# Reading a helical binder against PhoR, swap by swap

The target is PhoR, the alkaline phosphatase synthesis sensor protein, a bacterial sensor kinase that helps cells respond to scarce phosphate. The chain used here may be a single domain of it.

Target sequence: MKTIDLHIIDIANNSIRAKASEILIEVKDSEKDNSITLVITDTGCGISPEKLKEINESFYSSRKTRKIGMGLALLKYHAEITGGKFELTSELGVGTKVYAKFVRNHIDRQPIGDLPGTIAMFICQYSDINFIFRYISDDNEFELSTADVKSVFENIELNNHLILSNIKELIANSIE

The binder is a 73-residue minibinder.

Starting sequence: MRERRFRGGVLSRFSRKDIRRLLALAFEDPEEFEEFMEFLFKRAGFDPKSRRFRNIYRLFALYIRFLRERRRR

Every structure here is a computed model, and every effect on binding is a prediction from such models, not a measurement.

The starting design touches PhoR in three places. Its first loop lays F6 across the target's strands, near E22, L24, T41 and I132. Helix 1 points R16 and R20 at the target's E154. Helix 3 supplies a greasy face, where L59, L62, Y63 and F66 meet target residues such as V152, F153, L162 and I163.

For each swap below, make a guess before reading on. A swap that comes out ahead joins the baseline; otherwise the baseline stays put.

## G9D

What happens when loop residue G9, which only grazes the target's E143, S145 and D148, becomes an aspartate?

The swap is predicted to be deleterious. The model settles on no trustworthy placement for D9, so its contacts can't be read. A likely reason is charge: the new acid would sit near the target's own acids, E143 and D148.

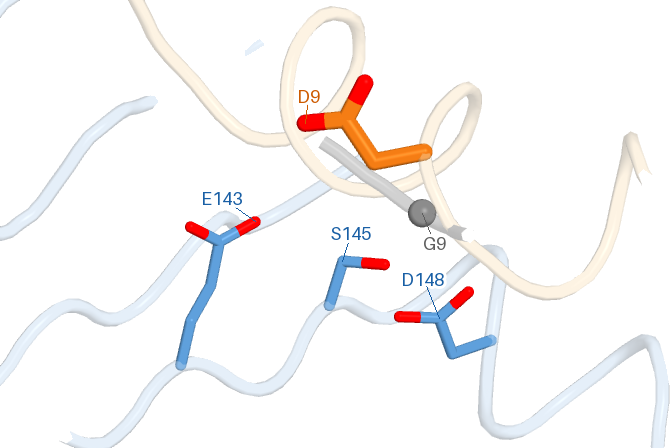
G9D beside target residues E143, S145 and D148; the old side chain is gray, the new one orange and the target's residues blue. Each close-up shows one of several predicted models, with close polar atoms joined by dashes; a bond that most other predictions lack is treated as absent in the text.

## R16W

R16, on helix 1, forms a salt bridge with the target's E154. Can a large aromatic ring do its job?

The design comes out behind in the prediction, and W16 has no reliably modelled position. Tryptophan carries no charge, so it can't replace the salt bridge, which probably contributes to the loss.

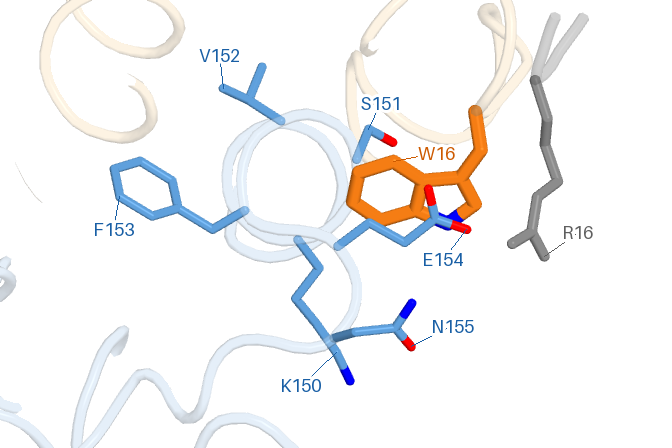
R16W near target residues K150, S151, V152, F153, E154 and N155.

## F6H

F6 packs on the target's E22, L24, T41, D42, T43 and I132, and its backbone hydrogen-bonds to E22. Would a smaller, more polar ring hold the same ground?

Histidine falls behind the baseline in the prediction. H6 keeps no steady contact, the binder shifts, and its R20 loses E154. The likely reason is that histidine is a poorer greasy anchor than phenylalanine.

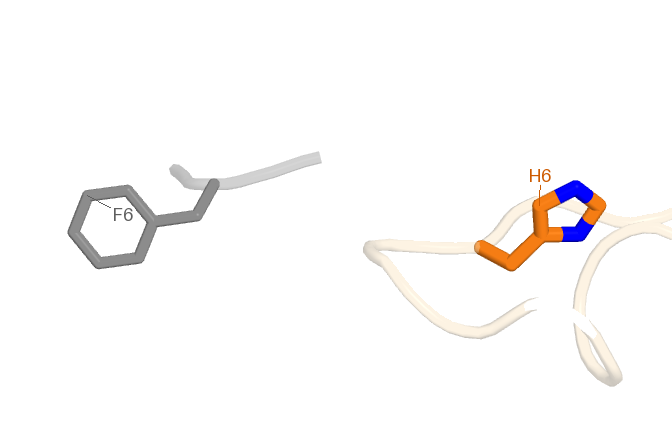
F6H, with the old binder laid onto the new pose; no target residue is close enough to be drawn.

## R7K

R7 lies in the first loop and brushes the target's E22 and R134. Does it matter which positively charged residue sits there?

It seems to: lysine is predicted to be deleterious. K7 finds no lasting contact, and the neighbouring F6 loses its packing on D42 and T43. Since the charge is unchanged, charge alone doesn't explain the result; the different side-chain shape may matter.

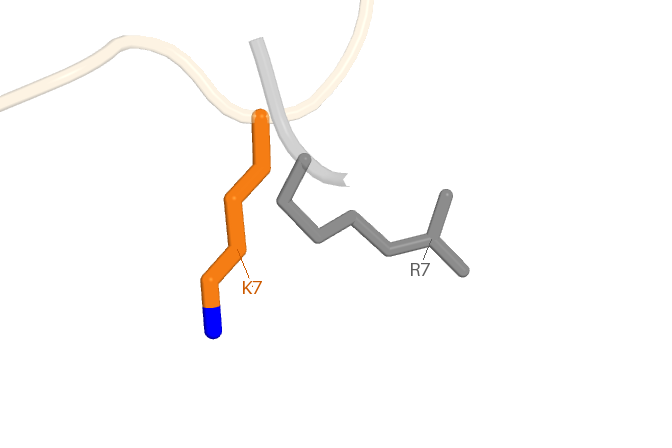
R7K, with the old binder laid onto the new pose; no target residue is close enough to be drawn.

## R73Q

R73 is the binder's last residue and has no steady contact with the target. Is it free to change?

Not according to the prediction, which places glutamine behind. Q73 touches nothing steadily either, yet the pose moves and F6 loses E22, L24 and T41. The direct contacts don't explain why.

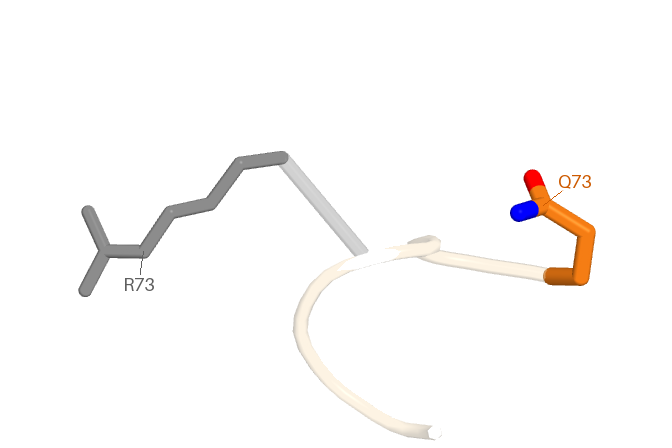
R73Q, with the old binder laid onto the new pose; no target residue is close enough to be drawn.

## I56W + E69D

Two helix 3 residues change together. I56 lightly touches the target's D148, and E69 lightly touches N166. Does a bigger side chain at one and a shorter acid at the other help?

The pair is predicted to be deleterious. W56 does pack on S151, but D69 has no steady contact, and F6 comes away from E22, L24 and T41. Tryptophan's bulk may push the binder out of place, though the pairing leaves that unproven.

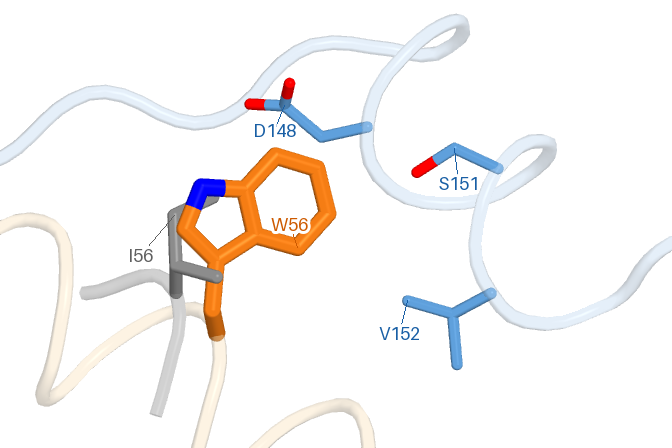
I56W near target residues D148, S151 and V152.

## F6K

Back to F6 and its broad patch on the target's strands. With the acids E22 and D42 close by, could a positive charge work instead?

Lysine also comes out behind. K6 makes no steady contact, the pose shifts, and R20 again loses E154. Like histidine, lysine lacks the greasy aromatic face of phenylalanine, and the nearby acids don't appear to compensate.

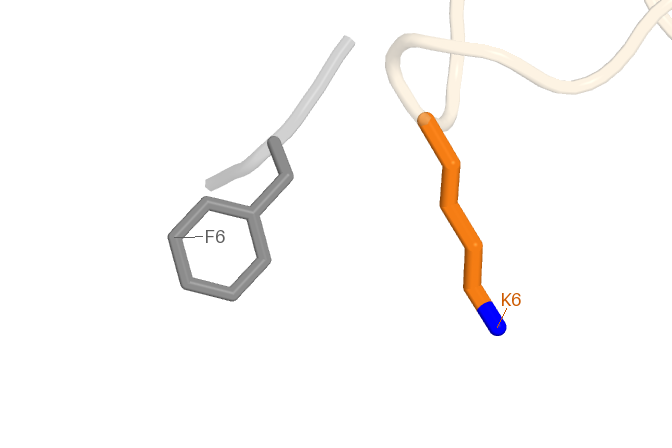
F6K, with the old binder laid onto the new pose; no target residue is close enough to be drawn.

## R5T + R58Q

R5, in the first loop, skims the target's E22 and T43. R58, on helix 3, packs on L170 and hydrogen-bonds to S174. Can both arginines give way to uncharged residues?

Together they are predicted to be deleterious. T5 has no steady contact; Q58 still packs on L170 but loses S174. F6 also pulls away from E22, L24 and T41. Shorter, uncharged side chains probably reach less well, but the two effects can't be separated.

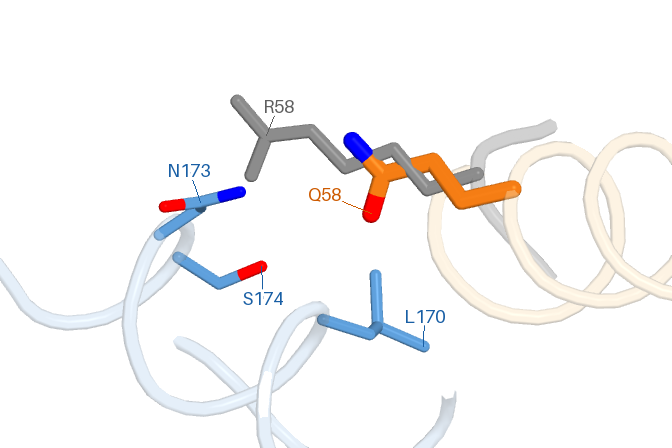
R58Q near target residues L170, N173 and S174.

## R20L

R20, on helix 1, shares the target's E154 with R16. What if it turns greasy?

This one falls far behind in the prediction, with no dependable pose for L20. Leucine can't form a salt bridge, so the lost charge pairing is the likeliest reason.

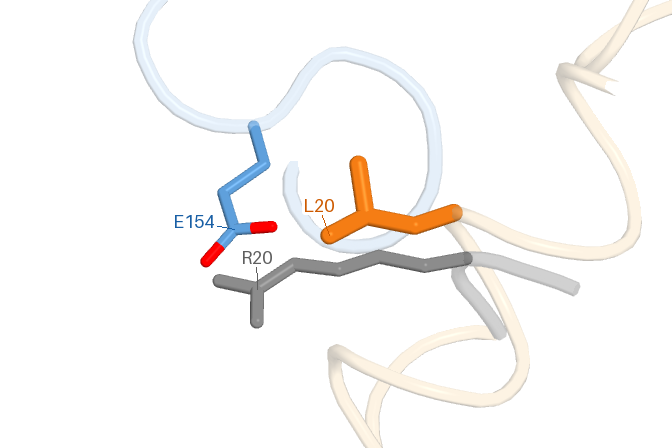
R20L beside target residue E154.

## R16D

R16 pairs with the target's E154. What does reversing its charge do?

The swap is predicted to be deleterious. D16 holds no steady contact, R20 loses its salt bridge with E154, and F6 lets go of T41 and D42. Two negative charges would repel, a simple reason that fits.

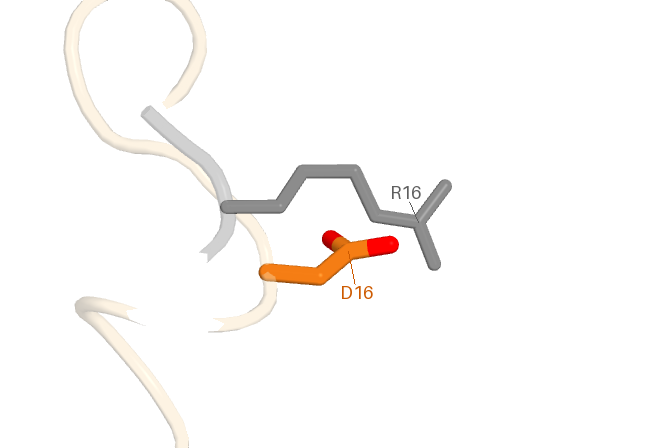
R16D, with the old binder laid onto the new pose; no target residue is close enough to be drawn.

## R16M + L23R

Now R16 gives up its salt bridge with E154, while L23, further along helix 1 and barely touching the target's V152, becomes arginine. Can the charge move?

The pair is predicted to be beneficial, so M16 and R23 join the baseline. M16 only grazes E154, while R23 forms a salt bridge with it and hydrogen-bonds to the backbone of S151. Position 23 may be a better place for the charge, though this design alone can't credit either swap.

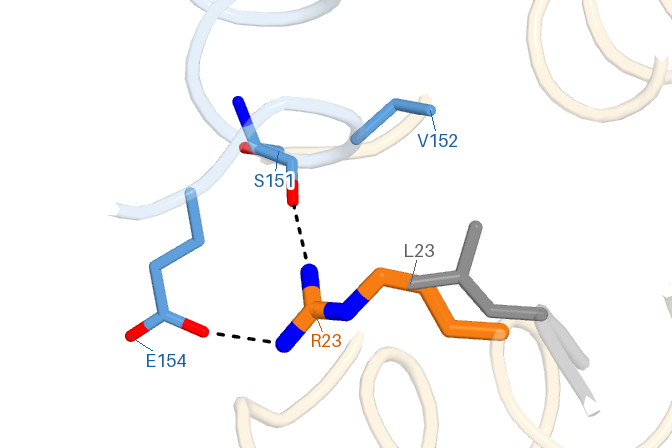
L23R near target residues S151, V152 and E154.

## R4S

In the new baseline, R4 has no steady contact with the target. Is a small polar residue any better in this loop?

Yes, serine comes out ahead in the prediction and is carried forward. S4 hydrogen-bonds to the target's E22, and the backbones of R5 and F6 now bond to E22 and R134. A short polar side chain may simply fit better here, although R58 loses S174 in this model.

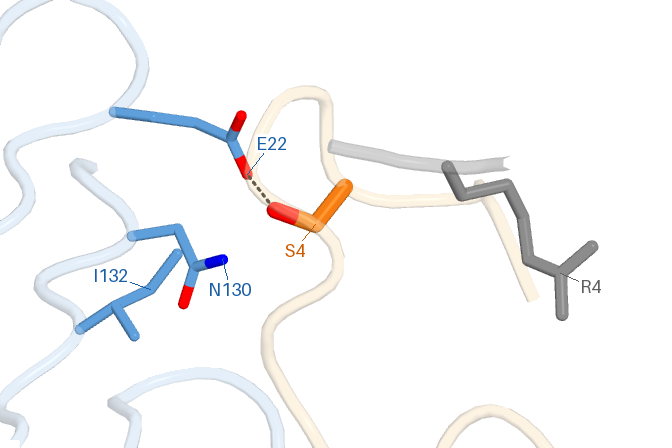
R4S, with the old binder laid onto the new pose, near target residues E22, N130 and I132.

## N55G

N55, on helix 3, packs on the target's F142. What if its side chain is removed altogether?

Glycine is predicted to be beneficial, and G55 enters the baseline. It only skims F142 and L170, but S50 now hydrogen-bonds to E141. Less bulk may let the surfaces settle more closely. One oddity remains: the binder's R52 lies near the target's like-charged R134.

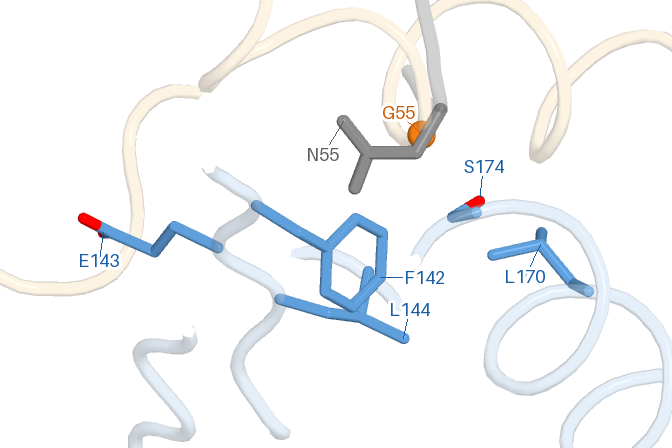
N55G near target residues F142, E143, L144, L170 and S174.

## R23L

R23 now forms a salt bridge with the target's E154, packs on V152 and hydrogen-bonds to its backbone. With M16 kept, what does returning to leucine cost?

A great deal: the design drops far behind in the prediction, and L23 has no trustworthy pose. This singles out R23 as important alongside M16, most likely because leucine can't pair with E154.

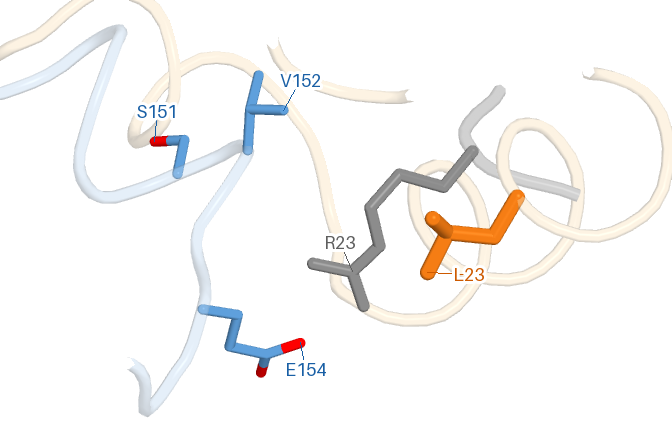
R23L near target residues S151, V152 and E154.

## I19L

I19, on helix 1, packs on the target's S151. Does its close relative leucine change anything?

The swap is predicted to be neutral, and the baseline keeps I19. L19 packs on S151 too. R20 loses its salt bridge with E154 in this model, while R23 packs on E154. Similar size and greasiness probably explain the tie.

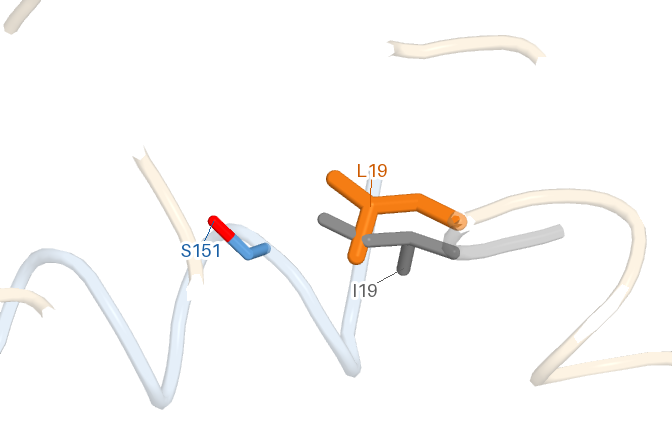
I19L beside target residue S151.

## G8S

G8, in the first loop, lies lightly against the target's N130, I132, R134, E143 and S145. Is there room for a small side chain?

The prediction puts serine behind. S8 does pack on I132, but a polar group against a greasy residue gains little, and even this small addition may crowd the loop.

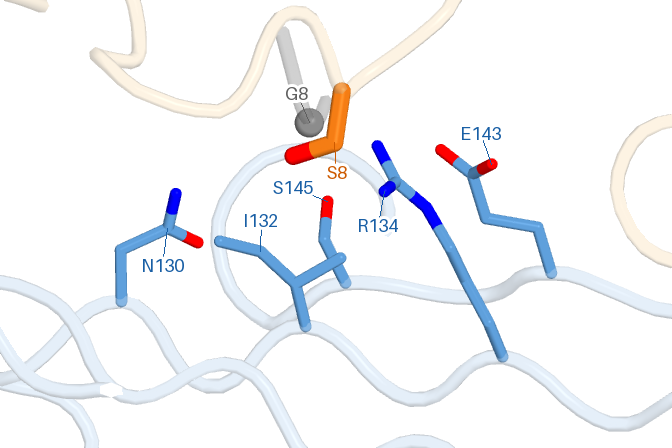
G8S near target residues N130, I132, R134, E143 and S145.

## G9H

G9's backbone hydrogen-bonds to the target's S145. Aspartate did poorly here; what about histidine?

It comes out level with the baseline, which doesn't change. H9 packs on A147 and D148 and hydrogen-bonds to S151, while R23 loses its packing on V152 and L59 its packing on F153. Gains and losses may cancel, and histidine avoids aspartate's negative charge.

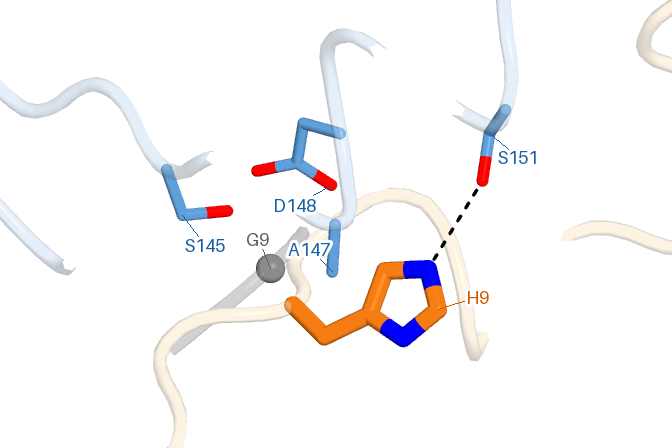
G9H near target residues S145, A147, D148 and S151.

## R23Y + F60M

R23 holds the target's E154 and V152, and F60, on helix 3, packs on V152. Can tyrosine and methionine take over?

The pair lands far behind in the prediction, with neither new residue confidently placed. Losing R23's charge is a plausible cause, as with leucine, but F60M may share the blame.

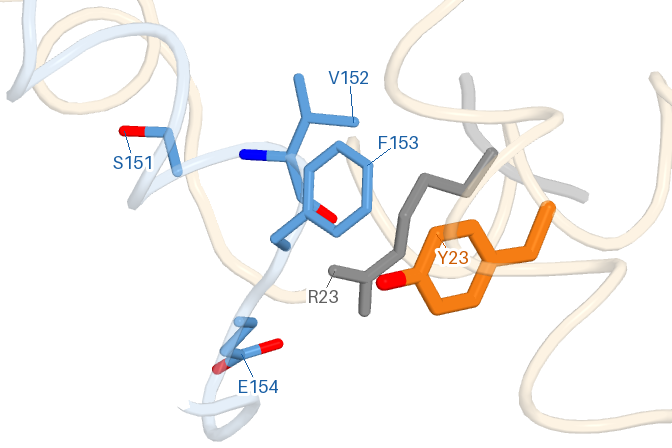
R23Y near target residues S151, V152, F153 and E154.

## The design that comes out on top

The best design carries R4S, R16M, L23R and N55G, and is predicted to be far ahead of the start.

Final sequence: MRESRFRGGVLSRFSMKDIRRLRALAFEDPEEFEEFMEFLFKRAGFDPKSRRFRGIYRLFALYIRFLRERRRR

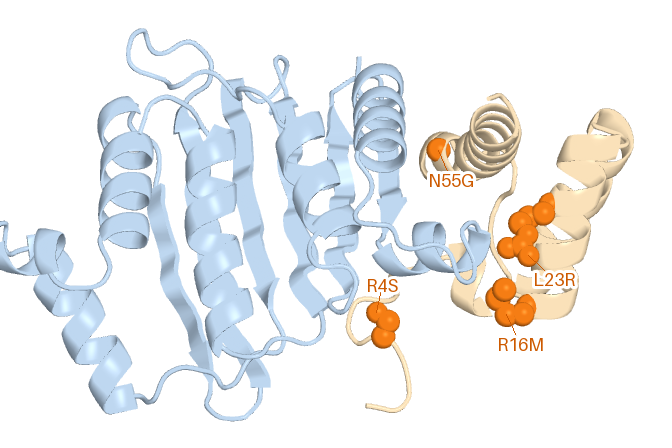
The whole final complex, with the target pale blue, the binder pale orange and the side chains that differ from the start as orange spheres.

## What this target wants from a binder

Around the target's E154, the predictions favor positive charge on helix 1. R23 is the clearest case, since leucine there is far worse. R20L also falls far behind, though the I19L model draws level without R20's salt bridge. Position 16 tolerates methionine when R23 is present; tryptophan and aspartate fare poorly without it.

On the strands around E22, L24, T41 and I132, position 6 needs phenylalanine's greasy ring; neither histidine nor lysine replaces it. Beside it, a small polar serine suits position 4. Glycine is favored at position 8, while position 9 accepts histidine but not aspartate.

On helix 3, glycine suits position 55. L59, L62, Y63 and F66 cover the target's greasy surface around V152, F153, L162 and I163; they were never swapped, so keeping them greasy is a sensible inference, not a tested rule. The verdicts on positions 5, 56, 58, 60 and 69 stay open, because their swaps came in pairs.

Above all, avoid adding acids near the target's E143, D148 and E154, and don't assume a residue without contacts is free to change: R73Q is predicted to be worse for reasons the contacts don't show.